The binder covers a patch of helix, strand and loop on a predicted GNAT-family N-acyltransferase from Sharpea, a surface that mixes aromatic, polar and acidic side chains.

Target sequence: MIKEIEYNQEVHDLVLEVFEACIAKDYSMAGQAYFKTVLEEYDYLNSHHVFYGLFEKDKLVGVIGYQDDVITFFYVRKDFQKKGYGRQLIAYVLKKMKGEYVYVDASPYALAIYEHLGFKKMEEMKTVDGIKTISMVYGGER

Starting nanobody: QVQLQESGGGLVQAGGSLRLSCAASGNSFYLIRLGWYRQAPGKEREFVAAIRVGGITDYADSVKGRFTISRDNAKNTVYLQMNSLKPEDTAVYYCASGLGRYWGQGTQVTVSS

This is the structural model for those sequences.
Amino acid sequence: MIKEIEYNQEVHDLVLEVFEACIAKDYSMAGQAYFKTVLEEYDYLNSHHVFYGLFEKDKLVGVIGYQDDVITFFYVRKDFQKKGYGRQLIAYVLKKMKGEYVYVDASPYALAIYEHLGFKKMEEMKTVDGIKTISMVYGGER
Amino acid sequence: QVQLQESGGGLVQAGGSLRLSCAASGNSFYLIRLGWYRQAPGKEREFVAAIRVGGITDYADSVKGRFTISRDNAKNTVYLQMNSLKPEDTAVYYCASGLGRYWGQGTQVTVSS
């Protein structure tokens, strides 16, 4: 079940766990420290982002967040990956987001999922300050 | 995914004051840390000051006690109050976000002796 949620300690812990297990290797030490600083700003994140959680038997197993036309958070617990939950989360928020185009800075962790759902690369994969991402876009047909 | 627009630059006499503003918009992930850098002609860009959403500030030694950084988190606007300006402060001042991922176009500050 997917529902709107608040960014709280449970969400923070899920995001950090997935980051450490799946994403941190693409970040420098400074990039990791910055990312972790972002995760501590609960009030600021809630005031600027809309969050949705995916629940399996009342357990939070995935989270997605967006701000305006940009997907800004996308994390699924490692034990629940490759079971279609990530695709469910992305498809869900794409129906909610009002813009003609939807954007994301995709890490290697999520690139294939976004491509499968019709996101297109806007540029080559790049590393800036030890953070490896590629900007992607969805839309034009919606 | 981030736009940064500086304003408030200009010409000022030594000992004078100026207040710079930077309006930031876009992906707030990159707006947790906002700051100012400056570049004088023929010199490398140097750090001036930075502030995090939580209010933690950092200053270059050359501006401590003279410059004050602040921010309005609701507007994602950062301010640099520059007092006791010296000719050595003459530079283009750039607003920057994150770890330097996004930069504004810059605003000129000129301090005459």

Residues are numbered sequentially along each chain, not by an antibody scheme. The target's helices present Tyr34, Val38 and Tyr44, its strands Gln67, Phe73 and Asp105, and its loops His49 and Asp129. All structures and binding effects here are computed estimates that only experiments could confirm.

## Aspartate at 28

Would p.Ser28Asp, in CDR1, bind better or worse than the starting design? Worse, by prediction. The serine hydrogen-bonds to the target's His49 and Gln67. Aspartate keeps Gln67 but trades the His49 bond for one to His48. A small, neutral hydroxyl probably fits this polar niche better than a carboxylate, so serine stays.

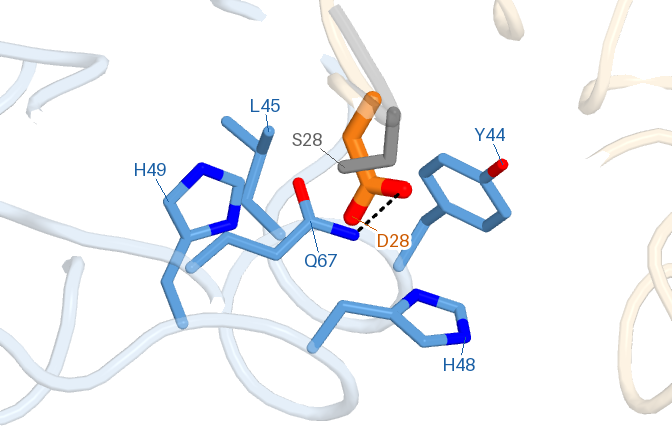
The p.Ser28Asp change, with the old side chain gray, the new one orange, and target residues including His48, His49 and Gln67 blue. Dashes in these pictures mark polar contacts in a single prediction; the text follows the consensus of the predictions, so the two can differ.

## Lysine at 31

Might p.Leu31Lys, also in CDR1, be expected to bind more poorly? Yes, much more poorly. The leucine only grazes the target's Tyr34 and Tyr44, yet with lysine the model cannot place the binder reliably. Such light contacts do not explain the drop, and leucine remains.

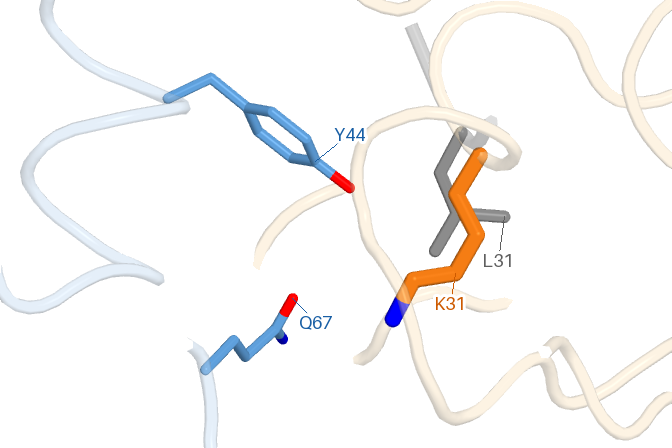
The p.Leu31Lys change beside the target's Tyr44 and Gln67.

## Phenylalanine at 99

Is binding lost with p.Leu99Phe in CDR3? Yes, predicted binding declines. Leucine rests against the target's Ala30, Tyr34 and Asp129. Phenylalanine adds a backbone hydrogen bond to Asp129 but loses Ala30, suggesting that a flat ring fits this helix less well than a branched chain. Leucine is kept.

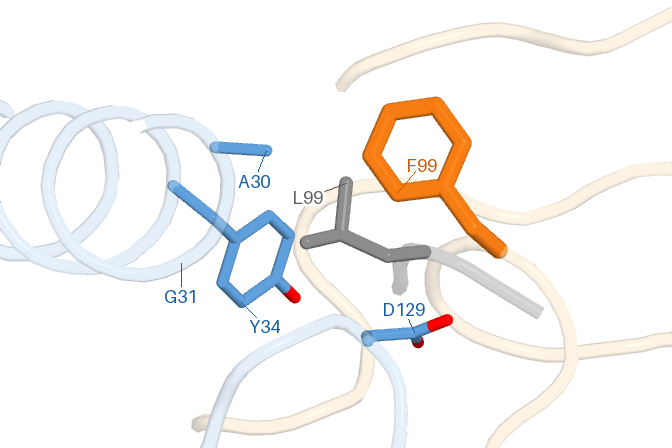
The p.Leu99Phe change with the target's Ala30, Tyr34 and Asp129.

## Methionine at 100

Does p.Gly100Met, in CDR3, gain or lose affinity? It loses computed affinity. Both residues merely brush the target's Asp129, so the contacts offer no explanation. The loop may need glycine's backbone freedom, and the starting design stands.

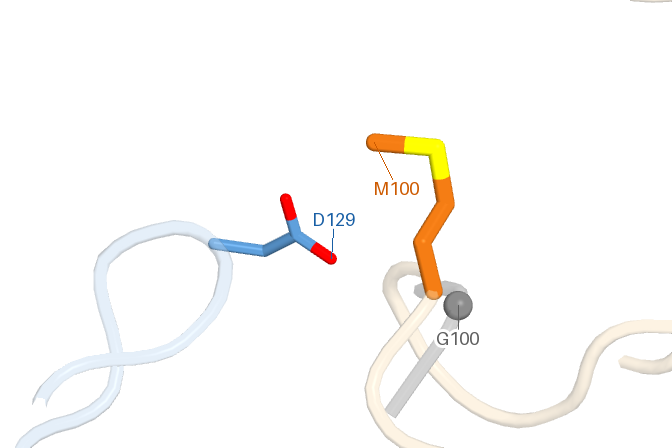
The p.Gly100Met change near the target's Asp129.

## Valine at 32, alanine at 101

Together, do p.Ile32Val in CDR1 and p.Arg101Ala in CDR3 favor or disfavor binding? They favor it in the model, and both are carried forward. Valine keeps isoleucine's packing against the target's Val38 and Tyr44 but gives up Tyr34 and Glu41. Arginine's salt bridge to Asp105 and hydrogen bond to Thr133 disappear, while alanine lies against Asp129 and bonds to it through the backbone.

The binder's Tyr30 also shifts from the target's Asp105 to Val128 and Asp129. Smaller side chains may let the loops settle differently, but neither change can be credited alone.

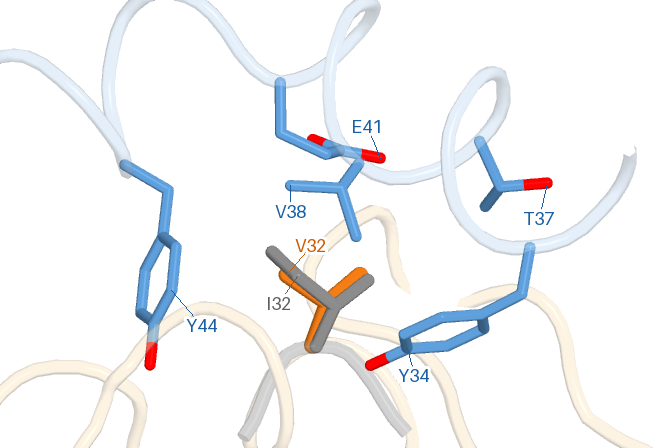
The p.Ile32Val change among the target's Tyr34, Val38, Glu41 and Tyr44.

## Glutamate at 99

Would p.Leu99Glu bind better or worse than the best design so far? The prediction is worse, so leucine stays. Like phenylalanine, glutamate loses the target's Ala30, and the binder's Ala101 also loses its backbone bond to Asp129. Both replacements point to the value of leucine's fit, and an acid beside Asp129 may add repulsion.

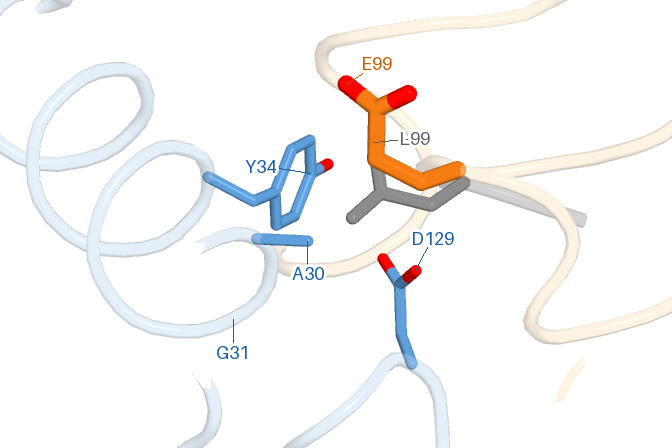
The p.Leu99Glu change with the target's Ala30, Tyr34 and Asp129.

## Asparagine at 29

Might p.Phe29Asn, in CDR1, bind more poorly? No, it is expected to bind better, and it joins the best design so far. Phenylalanine packs against the target's Tyr34, Phe35, Val38 and Ile131. Asparagine keeps Val38 and the backbone bond to Tyr34, meets Phe73, and hydrogen-bonds to His49 and the backbone of Thr72. The binder's Tyr30 regains Asp105 too. This hydrophobic-looking pocket apparently holds polar partners that an amide can satisfy.

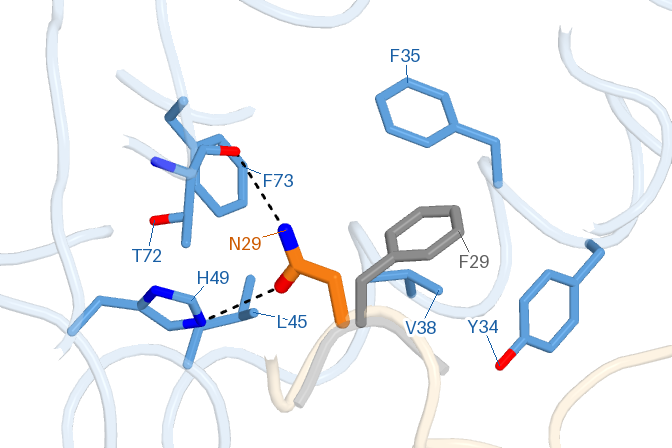
The p.Phe29Asn change among the target's Tyr34, Val38, His49, Thr72 and Phe73.

## Aspartate at 27

Is binding lost with p.Asn27Asp in CDR1? Yes, predicted binding falls sharply, and no dependable pose emerges. Asparagine sits at the fringe of the target's His49, Gln67, Val70 and Thr72. Aspartate has nearly the same shape, so the added charge or lost hydrogen-bond donor may matter. Asparagine is retained.

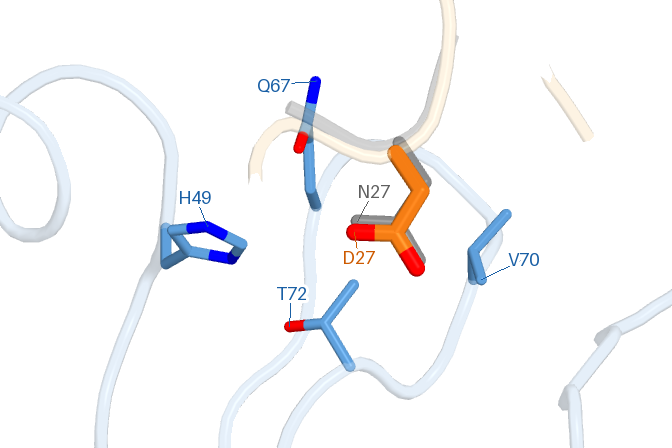
The p.Asn27Asp mutant laid onto the earlier pose, near the target's His49, Gln67, Val70 and Thr72.

## Glutamate at 31

Does p.Leu31Glu gain or lose affinity? It is predicted to lose affinity and is set aside. Unlike leucine, glutamate packs against and hydrogen-bonds to the target's Tyr44, and the binder's Arg52 gains a salt bridge to Glu41. However, the binder's Tyr30 and Arg33 lose their bonds to Asp105 and Tyr34. With lysine also faring poorly, either charge may unsettle this loop.

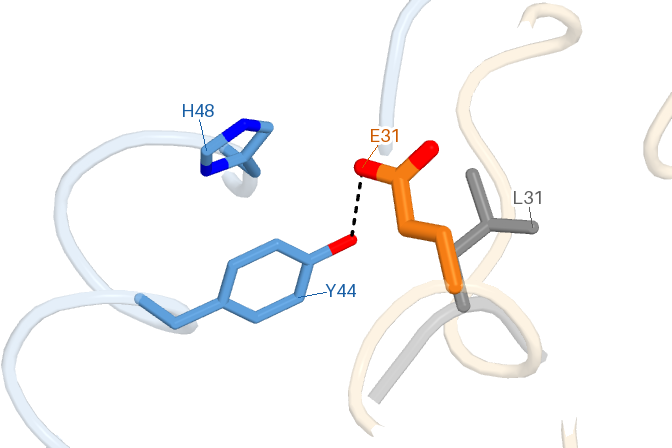
The p.Leu31Glu change beside the target's Tyr44 and His48.

## Leucine at 27

Does p.Asn27Leu favor or disfavor binding? It strongly disfavors modelled binding, leaving the binder's placement uncertain. Leucine is neutral, so charge cannot account for both losses at this position. Asparagine stays, its amide perhaps supporting the loop in a way its faint target contacts do not reveal.

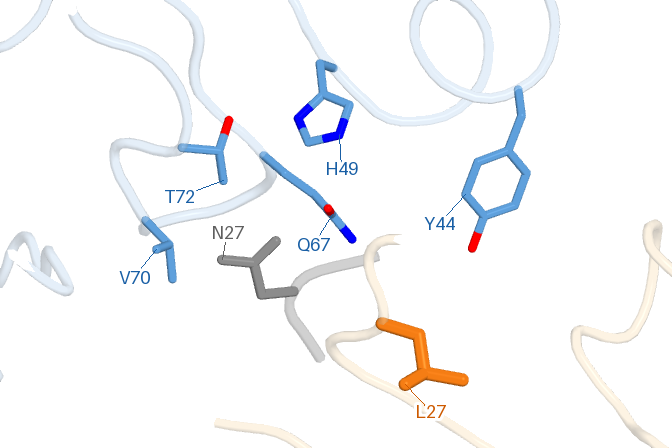
The p.Asn27Leu mutant laid onto the earlier pose, near the target's Tyr44, His49, Gln67 and Thr72.

## Histidine at 29

Would p.Asn29His bind better or worse than the best design so far? Far worse, by prediction. Histidine keeps the target's Val38 and the backbone bond to Tyr34, but loses Phe73 and the bonds to His49 and Thr72. Polarity alone seems insufficient: neither ring tried here reaches the partners that asparagine does, and asparagine remains.

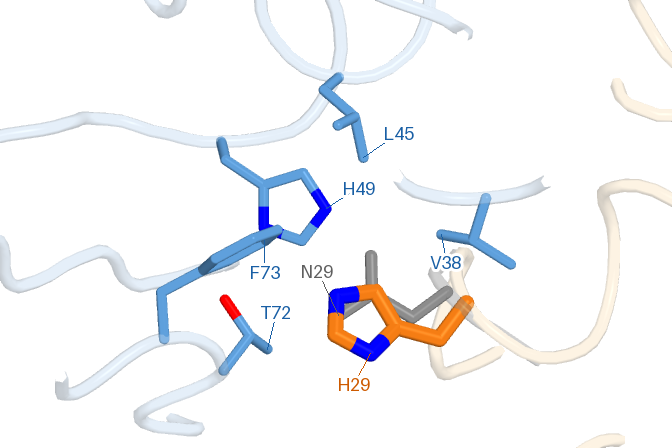
The p.Asn29His change among the target's Val38, His49, Thr72 and Phe73.

## Methionine at 31

Might p.Leu31Met bind more poorly? No, predicted binding is similar, and leucine keeps its place. Methionine skims the target's Tyr34 and Tyr44 just as leucine does, with some contacts reshuffled elsewhere. Set against lysine and glutamate, this suggests that an uncharged, hydrophobic side chain matters more than its exact shape.

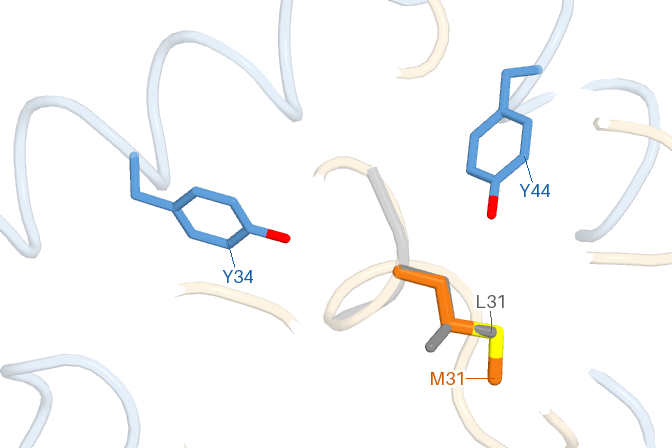
The p.Leu31Met change beside the target's Tyr34 and Tyr44.

## Arginine at 98

Is binding lost with p.Gly98Arg in CDR3? No, computed binding improves, and the change is adopted. Glycine hardly reaches the target's Tyr34 and Asp129. Arginine packs against both and against Ile131, forms a salt bridge with Asp129, and hydrogen-bonds to the backbone of Val128. Its long stem and positive tip appear to suit this acidic spot, outweighing a few contacts lost elsewhere.

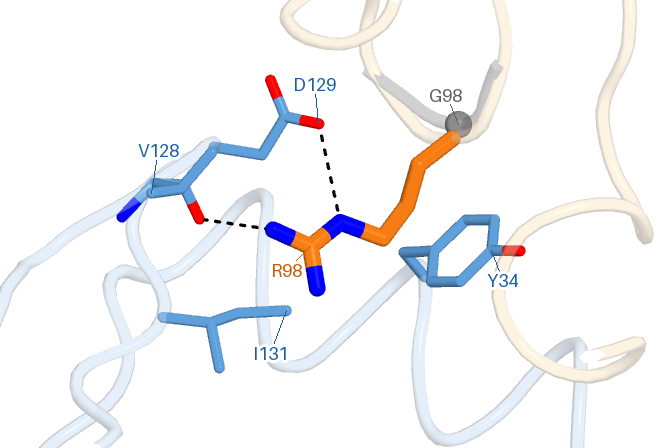
The p.Gly98Arg change among the target's Tyr34, Val128, Asp129 and Ile131.

## Valine at 98

Does p.Arg98Val gain or lose affinity? It loses a great deal of predicted affinity, so arginine stays. Valine gives up arginine's packing, salt bridge and hydrogen bond, retaining only a glancing contact with the target's Asp129. The binder's Leu99 also loses Tyr34. Valine, like glycine, presumably lacks the necessary reach and charge.

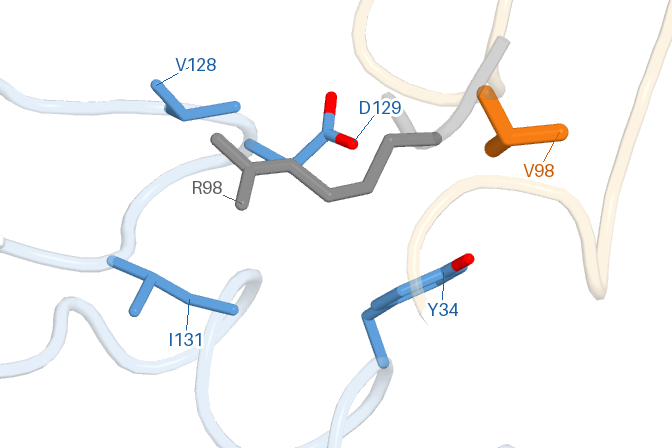
The p.Arg98Val change among the target's Tyr34, Val128, Asp129 and Ile131.

## Glutamate at 27

Does p.Asn27Glu favor or disfavor binding? It heavily disfavors predicted binding and is not kept. Where asparagine lightly meets the target's His49, Gln67, Val70 and Thr72, glutamate yields no trustworthy pose. Two acids and leucine all fare badly, which suggests a specific need for asparagine, though the contacts do not show why.

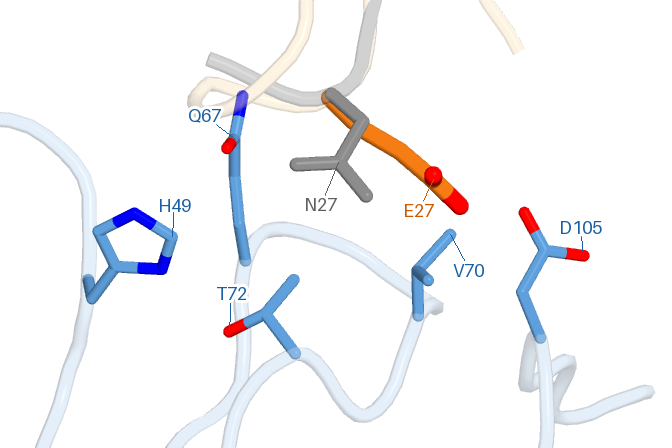
The p.Asn27Glu mutant laid onto the earlier pose, near the target's His49, Gln67, Thr72 and Asp105.

## What this target wants

The best design overall carries p.Phe29Asn, p.Ile32Val, p.Gly98Arg and p.Arg101Ala. Its interface is modelled with confidence, and it is predicted to bind far better than the start.

Final sequence: QVQLQESGGGLVQAGGSLRLSCAASGNSNYLVRLGWYRQAPGKEREFVAAIRVGGITDYADSVKGRFTISRDNAKNTVYLQMNSLKPEDTAVYYCASRLGAYWGQGTQVTVSS

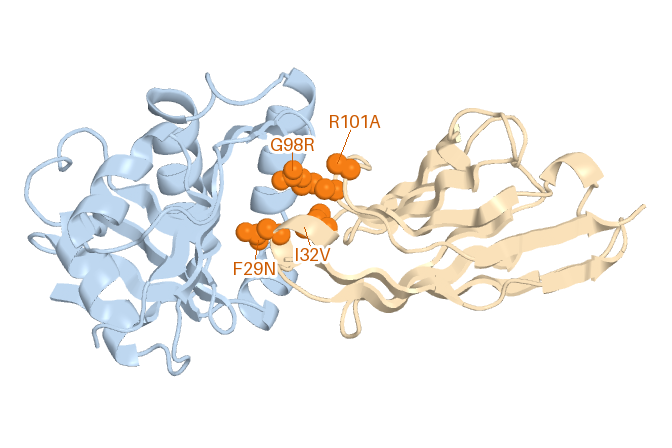
The final complex, with the target pale blue, the binder pale orange, and side chains that differ from the start as orange spheres.

In the binder's CDR1, the predictions favor compact, neutral, polar residues: Ser28 against the target's Tyr44, His49 and Gln67, and Asn29 beside Val38, His49 and Phe73. They also favor keeping Asn27 despite its slight contact, and leucine or methionine at 31.

In CDR3, they favor long, positive Arg98 and branched, hydrophobic Leu99, both engaging the target's Tyr34 and Asp129, followed by Gly100. The binder's Val32, on the target's Tyr34, Val38 and Tyr44, is supported only as a pair with Ala101.

The same predictions argue against acids at binder positions 27, 28, 31 and 99, rings at 29 and 99, leucine at 27, lysine at 31, valine at 98 and methionine at 100.